# Substitutions in a nanobody against a glycoside hydrolase family 104 protein

The surface covered by the nanobody was largely helical, with adjoining loops and strands, and mixed hydrophobic side chains with charged ones. It belonged to a glycoside hydrolase family 104 protein from Pseudomonadota, possibly a single domain of it. All structures and binding effects described here were computed, not measured.

Target sequence: MIEKLRAALADTNVRAFLHVIRAGEGTADDDGYRRQFGGELFTDFSRHPNRAITKTLGDKQLTSTAAGAYQFLGRTWSECQAALNLPDFSPASQDLAAVFLIARRKGLRACHSRPS

Starting nanobody: QVQLVESGGGLVQTGGSLRLSCAASGRTYSLGSMGWFRQAPGKEREFVSSISLIDGDTFYANSVKGRFTISRDNAKNTVYLQMNSLKAEDTAVYYCAARYGWSAIPFEPEDYAYWGQGTQVTVSS

Computed backbone of the complex, before any changes:
């Protein structure tokens, strides 16, 4: 499983699609892998920060544990980490988890489509 | 390309219920999240609810919390909005929208890549 995910990450189309996802999350910049919900950065890649952060957007208060380039919720990251035996929350681990979730949703082991 | 088609709108009395559907077709596996917006006459399009197609997280505008429920059926590429306890102020054209990003948090209409044609919901007393 993880070997197919690594092979998928070598595909230029897959990398371009991951970048489109990151753009949609506001994490396409150099600091995107370190971004928490609301924009604050973390520094320790050894684990998902798993902090529930509350921010005000207009008249709404929103609370989320989202972190990293794909804004993984703490519970979603725990699932990916267990399934793939990921050692950390590094950019490489985040990318593998992202491709894993895409493949699971599609019913395939890799995403081959370019974003439109 | 992705196409979105809403259905389920109509005329309903105050206190009634409707279920809206949004069927996605085309390259649907590329979508990360979907949401519902609504626009009443003379008003700007406003966020109603959203759902992540990846992690299942949902968000609701305060005006609809407790009355509306968004859900998904990834196998059918369809998102639903169950609207209960409808009020006159819920009268609007409801639009389905989709984006590549995974987060279900409220985003601005400009952040959505695809839009449906809209379905009219009219709530009468």

Residues are numbered sequentially along each chain, not by an antibody scheme. Substitutions always refer to the binder, and each mutant was made from the running best, initially the starting nanobody.

## 1. W102F+I105F

W102F+I105F ranked far lower than the starting design. In CDR3, W102 had filled a hydrophobic pocket formed by target I21, Y70, F72, A98, L101 and I102, while I105 lay against target F37 and L62. The mutant could not be docked reliably, and neither substitution could be blamed individually.

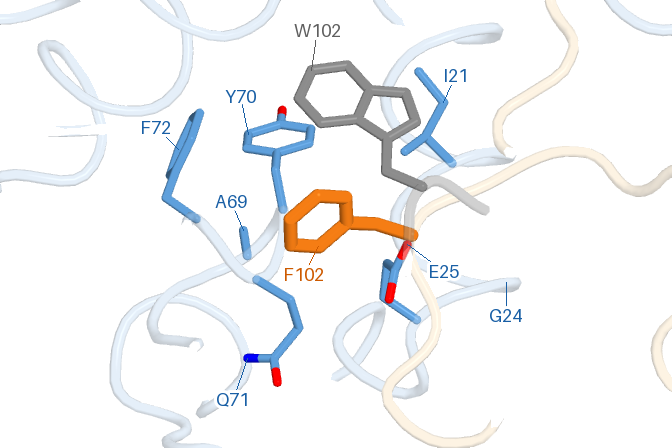
W102F laid onto the earlier pose near target I21, Y70 and F72, with the old side chain gray, the new one orange and target residues blue. Only one of the repeated predictions is pictured each time, with dashes for its possible hydrogen bonds; the description keeps to bonds found in a majority of the models.

## 2. L53P+G56K+D57E

The predicted effect of L53P+G56K+D57E, all in CDR2, was negative. Proline scarcely reached target R105, where leucine had packed. K56 found no lasting partner, and E57 kept the contact with target L73. Nearby, binder D55 gained a hydrogen bond to target T76 but lost its hold on L73 and R75, suggesting a shifted loop.

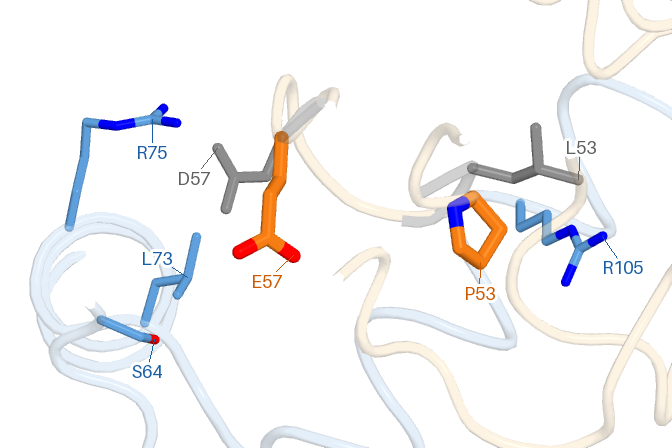
D57E and L53P with target L73, R75 and R105.

## 3. Y29S+L31Q+F59S

The calculation strongly disfavored Y29S+L31Q+F59S. Y29 had rested on target K106, F59 on target L62, and the L31 backbone had hydrogen-bonded to target R105. No dependable binding mode remained, perhaps because so much hydrophobic surface was removed at once.

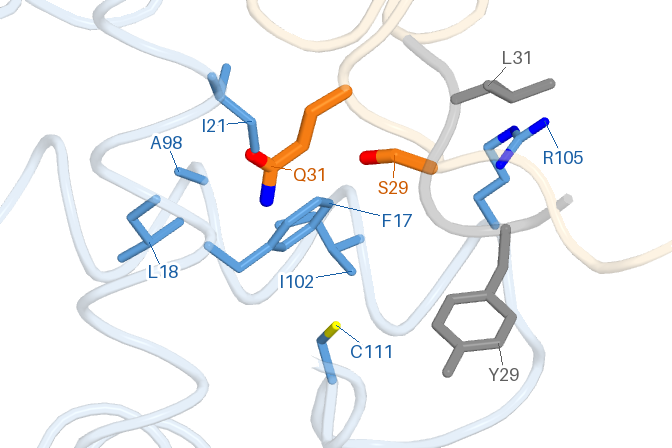
Y29S and L31Q laid onto the earlier pose near target F17, I102 and R105.

## 4. I105F

I105F alone was predicted to be severely damaging and left the binder's placement uncertain. The space against target F37 and L62 apparently suited branched isoleucine better than a larger, rigid ring. This substitution was enough to account for the result of mutant 1.

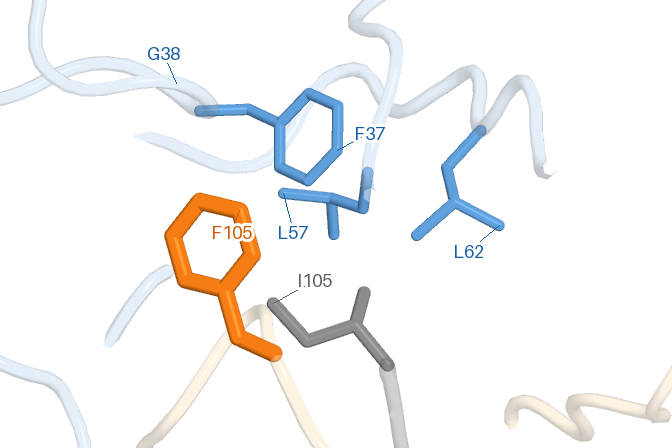
I105F laid onto the earlier pose beside target F37, L57 and L62.

## 5. S30L

S30L was predicted to be tolerated, ranking about level with the running best. Like serine, leucine at this CDR1 position lay against target F17, so its greater hydrophobicity brought no new partner. The starting design was kept.

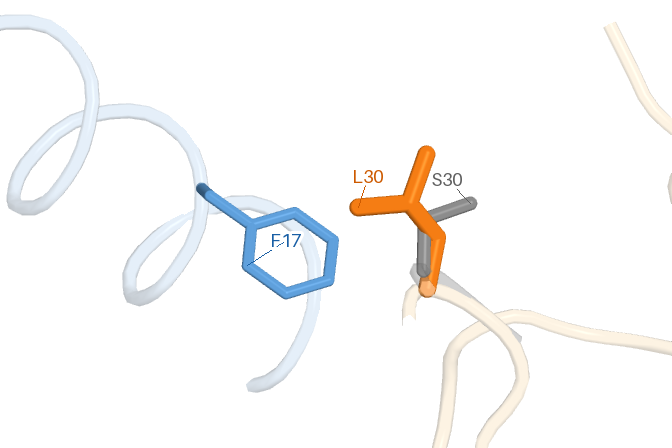
S30L beside target F17.

## 6. D55E+F107G+Y114G

D55E+F107G+Y114G ranked much lower. The longer E55 still packed on target L73 and T76 and hydrogen-bonded to both, but the backbone bond to R75 was gone. F107 and Y114 had made little or no target contact, yet binder R99 and S103 lost hydrogen bonds to target G24 and E25. Two new glycines may have loosened CDR3.

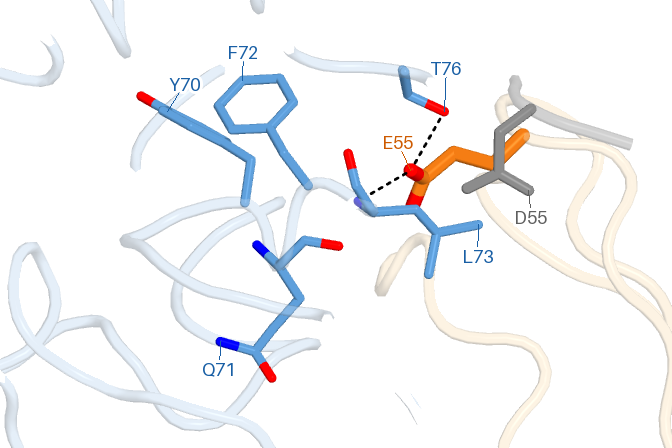
D55E with target L73 and T76.

## 7. W102F

W102F by itself was disfavored by the calculation. The smaller ring stayed in the pocket and kept its backbone bond to target E25, but no longer reached target F72. Binder S103 lost its side-chain bond to E25. A new salt bridge from binder R99 to E25 and extra packing by binder Y100 evidently did not compensate.

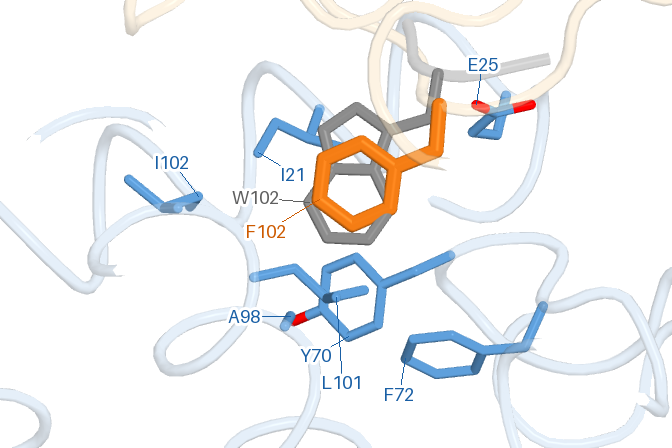
W102F among target I21, Y70, F72, A98, L101 and I102.

## 8. G101N

G101N had a large negative predicted effect. Glycine had only grazed target I21, G24 and E25, and with asparagine no credible complex emerged. The gap was probably too tight for an amide side chain, which also needs hydrogen-bond partners when buried.

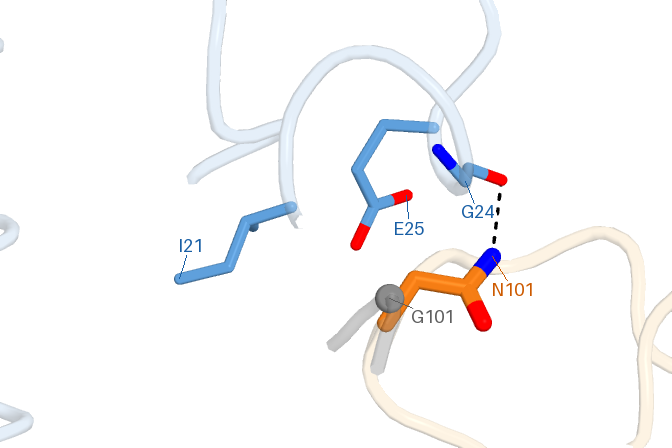
G101N facing target I21, G24 and E25.

## 9. R27I+Y100R+Y114E

R27I+Y100R+Y114E fell far below the running best in rank, with no well-defined orientation. Of the three original residues, only Y100 had steadily touched the target, at V20. Placing a charge against that hydrophobic residue was a plausible but untested cause.

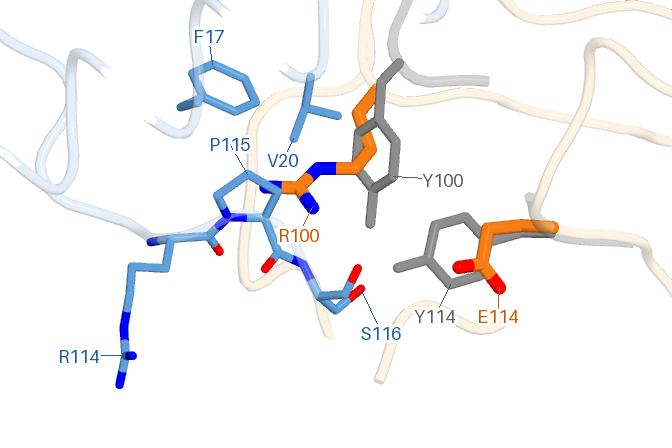
Y100R and Y114E laid onto the earlier pose near target F17, V20 and R114.

## 10. Y100V+W102F

Y100V+W102F was predicted to be highly damaging. It shrank the side chains facing target V20 and the pocket, and the model could not place the binder reliably. Since W102F alone had cost less, losing the Y100 ring probably added to the harm.

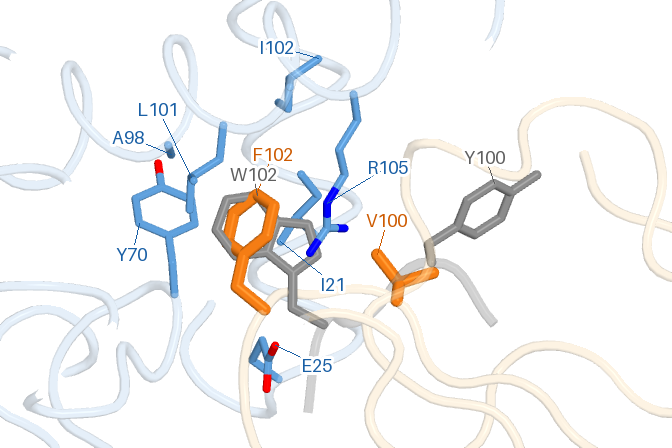
W102F and Y100V with target I21, Y70, L101 and I102.

## 11. S30L+L53M+G101A

S30L+L53M+G101A ranked higher and became the running best. A101 packed against target G24 and E25, suggesting that a methyl group fitted where asparagine had not. L30 stayed on target F17, while M53 only brushed target R105. Binder Y29 gained contact with R105 and Y100 with F17, although P106 left target L62. With S30L neutral alone, the gain could not be assigned to one substitution.

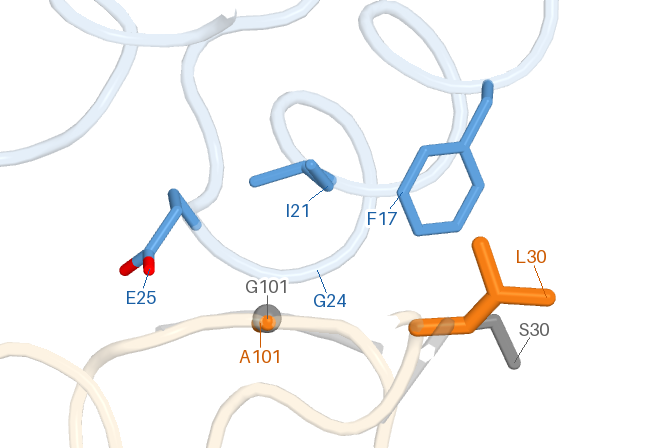
G101A and S30L with target F17, I21, G24 and E25.

## 12. Y29S+I105F

Y29S+I105F was heavily disfavored relative to the new running best. S29 kept contact with target K106 but lost R105, and F105 kept target F37 but lost L62. The latter loss agreed with the poor fit inferred from mutant 4.

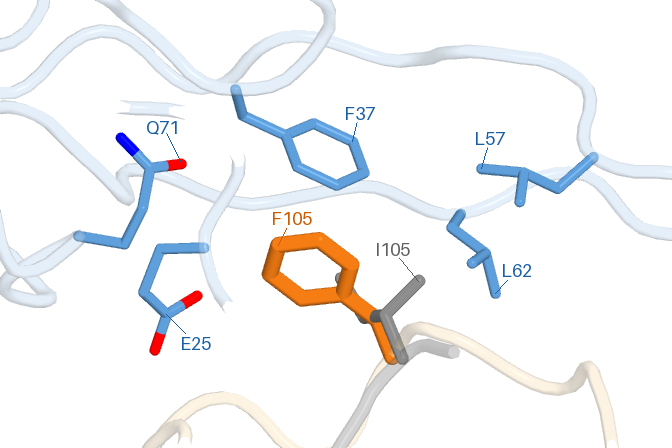
I105F with target F37, L57 and L62.

## 13. Y29Q+R99G

For Y29Q+R99G, the predicted effect was strongly negative. The pair removed the ring lying on target R105 and K106 and the arginine that hydrogen-bonded to the backbone of target G24. No trustworthy pose was found, and either loss could have been responsible.

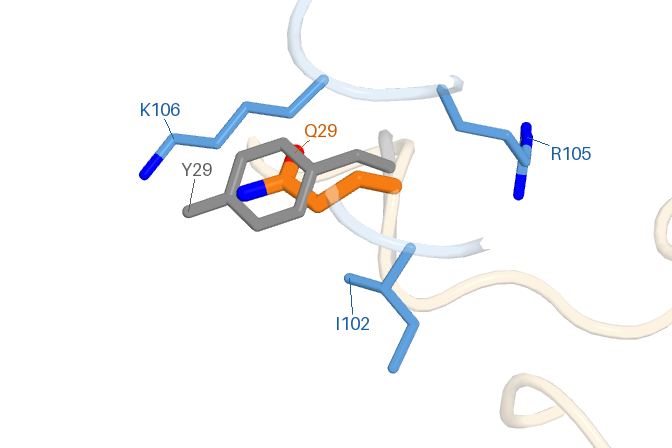
Y29Q laid onto the earlier pose near target I102, R105 and K106.

## 14. Y29S+W102F+S103T

Y29S+W102F+S103T ranked far lower. Before substitution, Y29 had packed on target R105 and K106, W102 had occupied the pocket, and the backbones of W102 and S103 had bonded to target E25. The mutant's pose was too uncertain to interpret, though every mutant lacking Y29 had fared poorly.

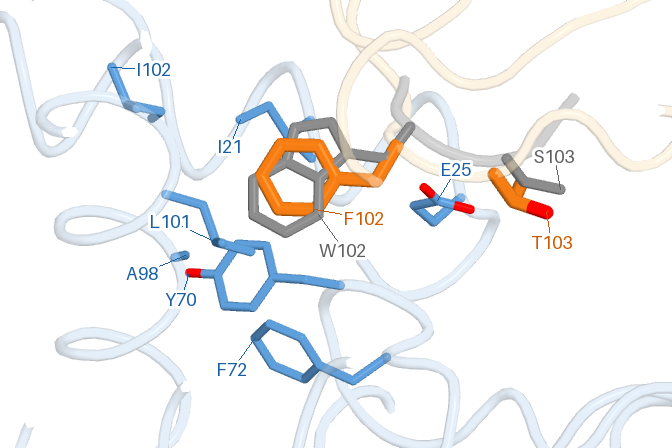
W102F and S103T with target I21, E25, Y70 and F72.

## 15. W102F

On the background of mutant 11, W102F was predicted to be advantageous and was carried forward. F102 kept target I21, Y70, A98 and I102 and the backbone bond to E25, but gave up F72 and L101. Binder I54 picked up L101, while I105 lost target L62. These contacts did not explain the reversal from mutant 7, although the adjacent A101 may have changed how the ring sat.

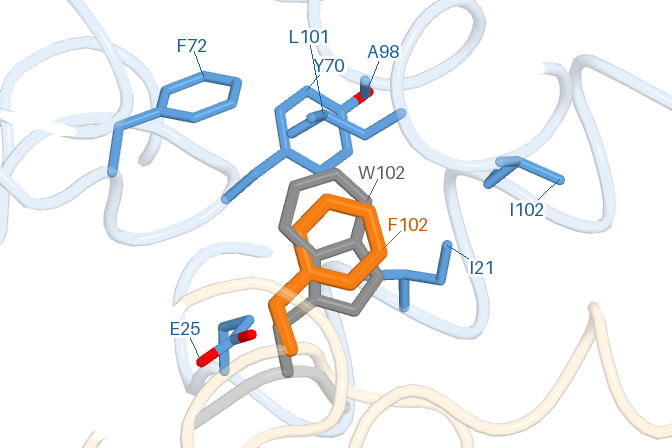
W102F among target I21, E25, Y70, A98 and I102.

## 16. S103T+P106A

The calculation favored S103T+P106A, which became the running best. T103 kept the backbone bond to target E25, added a side-chain bond to it, and packed on target E25 and Q71, as suits a residue with both a hydroxyl and a methyl group. P106 had merely skimmed target G24, and A106 made no steady contact. Binder I105 regained target L62 and Y29 reached target R109. The two contributions were not separated.

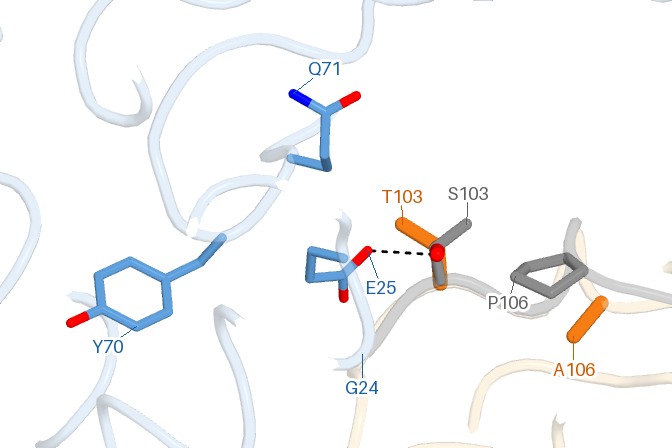
S103T and P106A with target G24, E25, Y70 and Q71.

## What the target wants from a binder

The best design overall carried S30L+L53M+G101A+W102F+S103T+P106A. It ranked far higher than the start, with a confidently predicted interface.

Final nanobody: QVQLVESGGGLVQTGGSLRLSCAASGRTYLLGSMGWFRQAPGKEREFVSSISMIDGDTFYANSVKGRFTISRDNAKNTVYLQMNSLKAEDTAVYYCAARYAFTAIAFEPEDYAYWGQGTQVTVSS

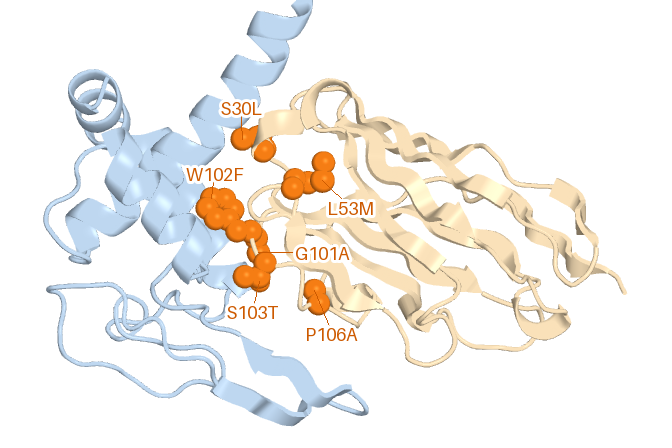
The final complex, with the target pale blue, the binder pale orange and side chains that differ from the start as orange spheres.

The predictions favored an interface centered on CDR3. Binder position 102 placed an aromatic ring among target I21, Y70, A98 and I102, with phenylalanine preferred over tryptophan only after S30L+L53M+G101A. Around target G24 and E25, the favored arrangement was R99 bonding to the backbone, small A101 and hydroxyl-bearing T103. Y100 covered target F17 and V20, and aliphatic I105 lay on target F37 and L62.

In CDR1, Y29 spread its ring across target R105, K106 and R109. In CDR2, I54 and F59 packed on target L101 and L62, while acidic D57 paired with target R75.

The clearest predicted penalties came from excess bulk: asparagine at 101 and phenylalanine at 105. Replacing Y29 or Y100, or introducing glycines into CDR3, also appeared best avoided, although those changes were tested only in combinations.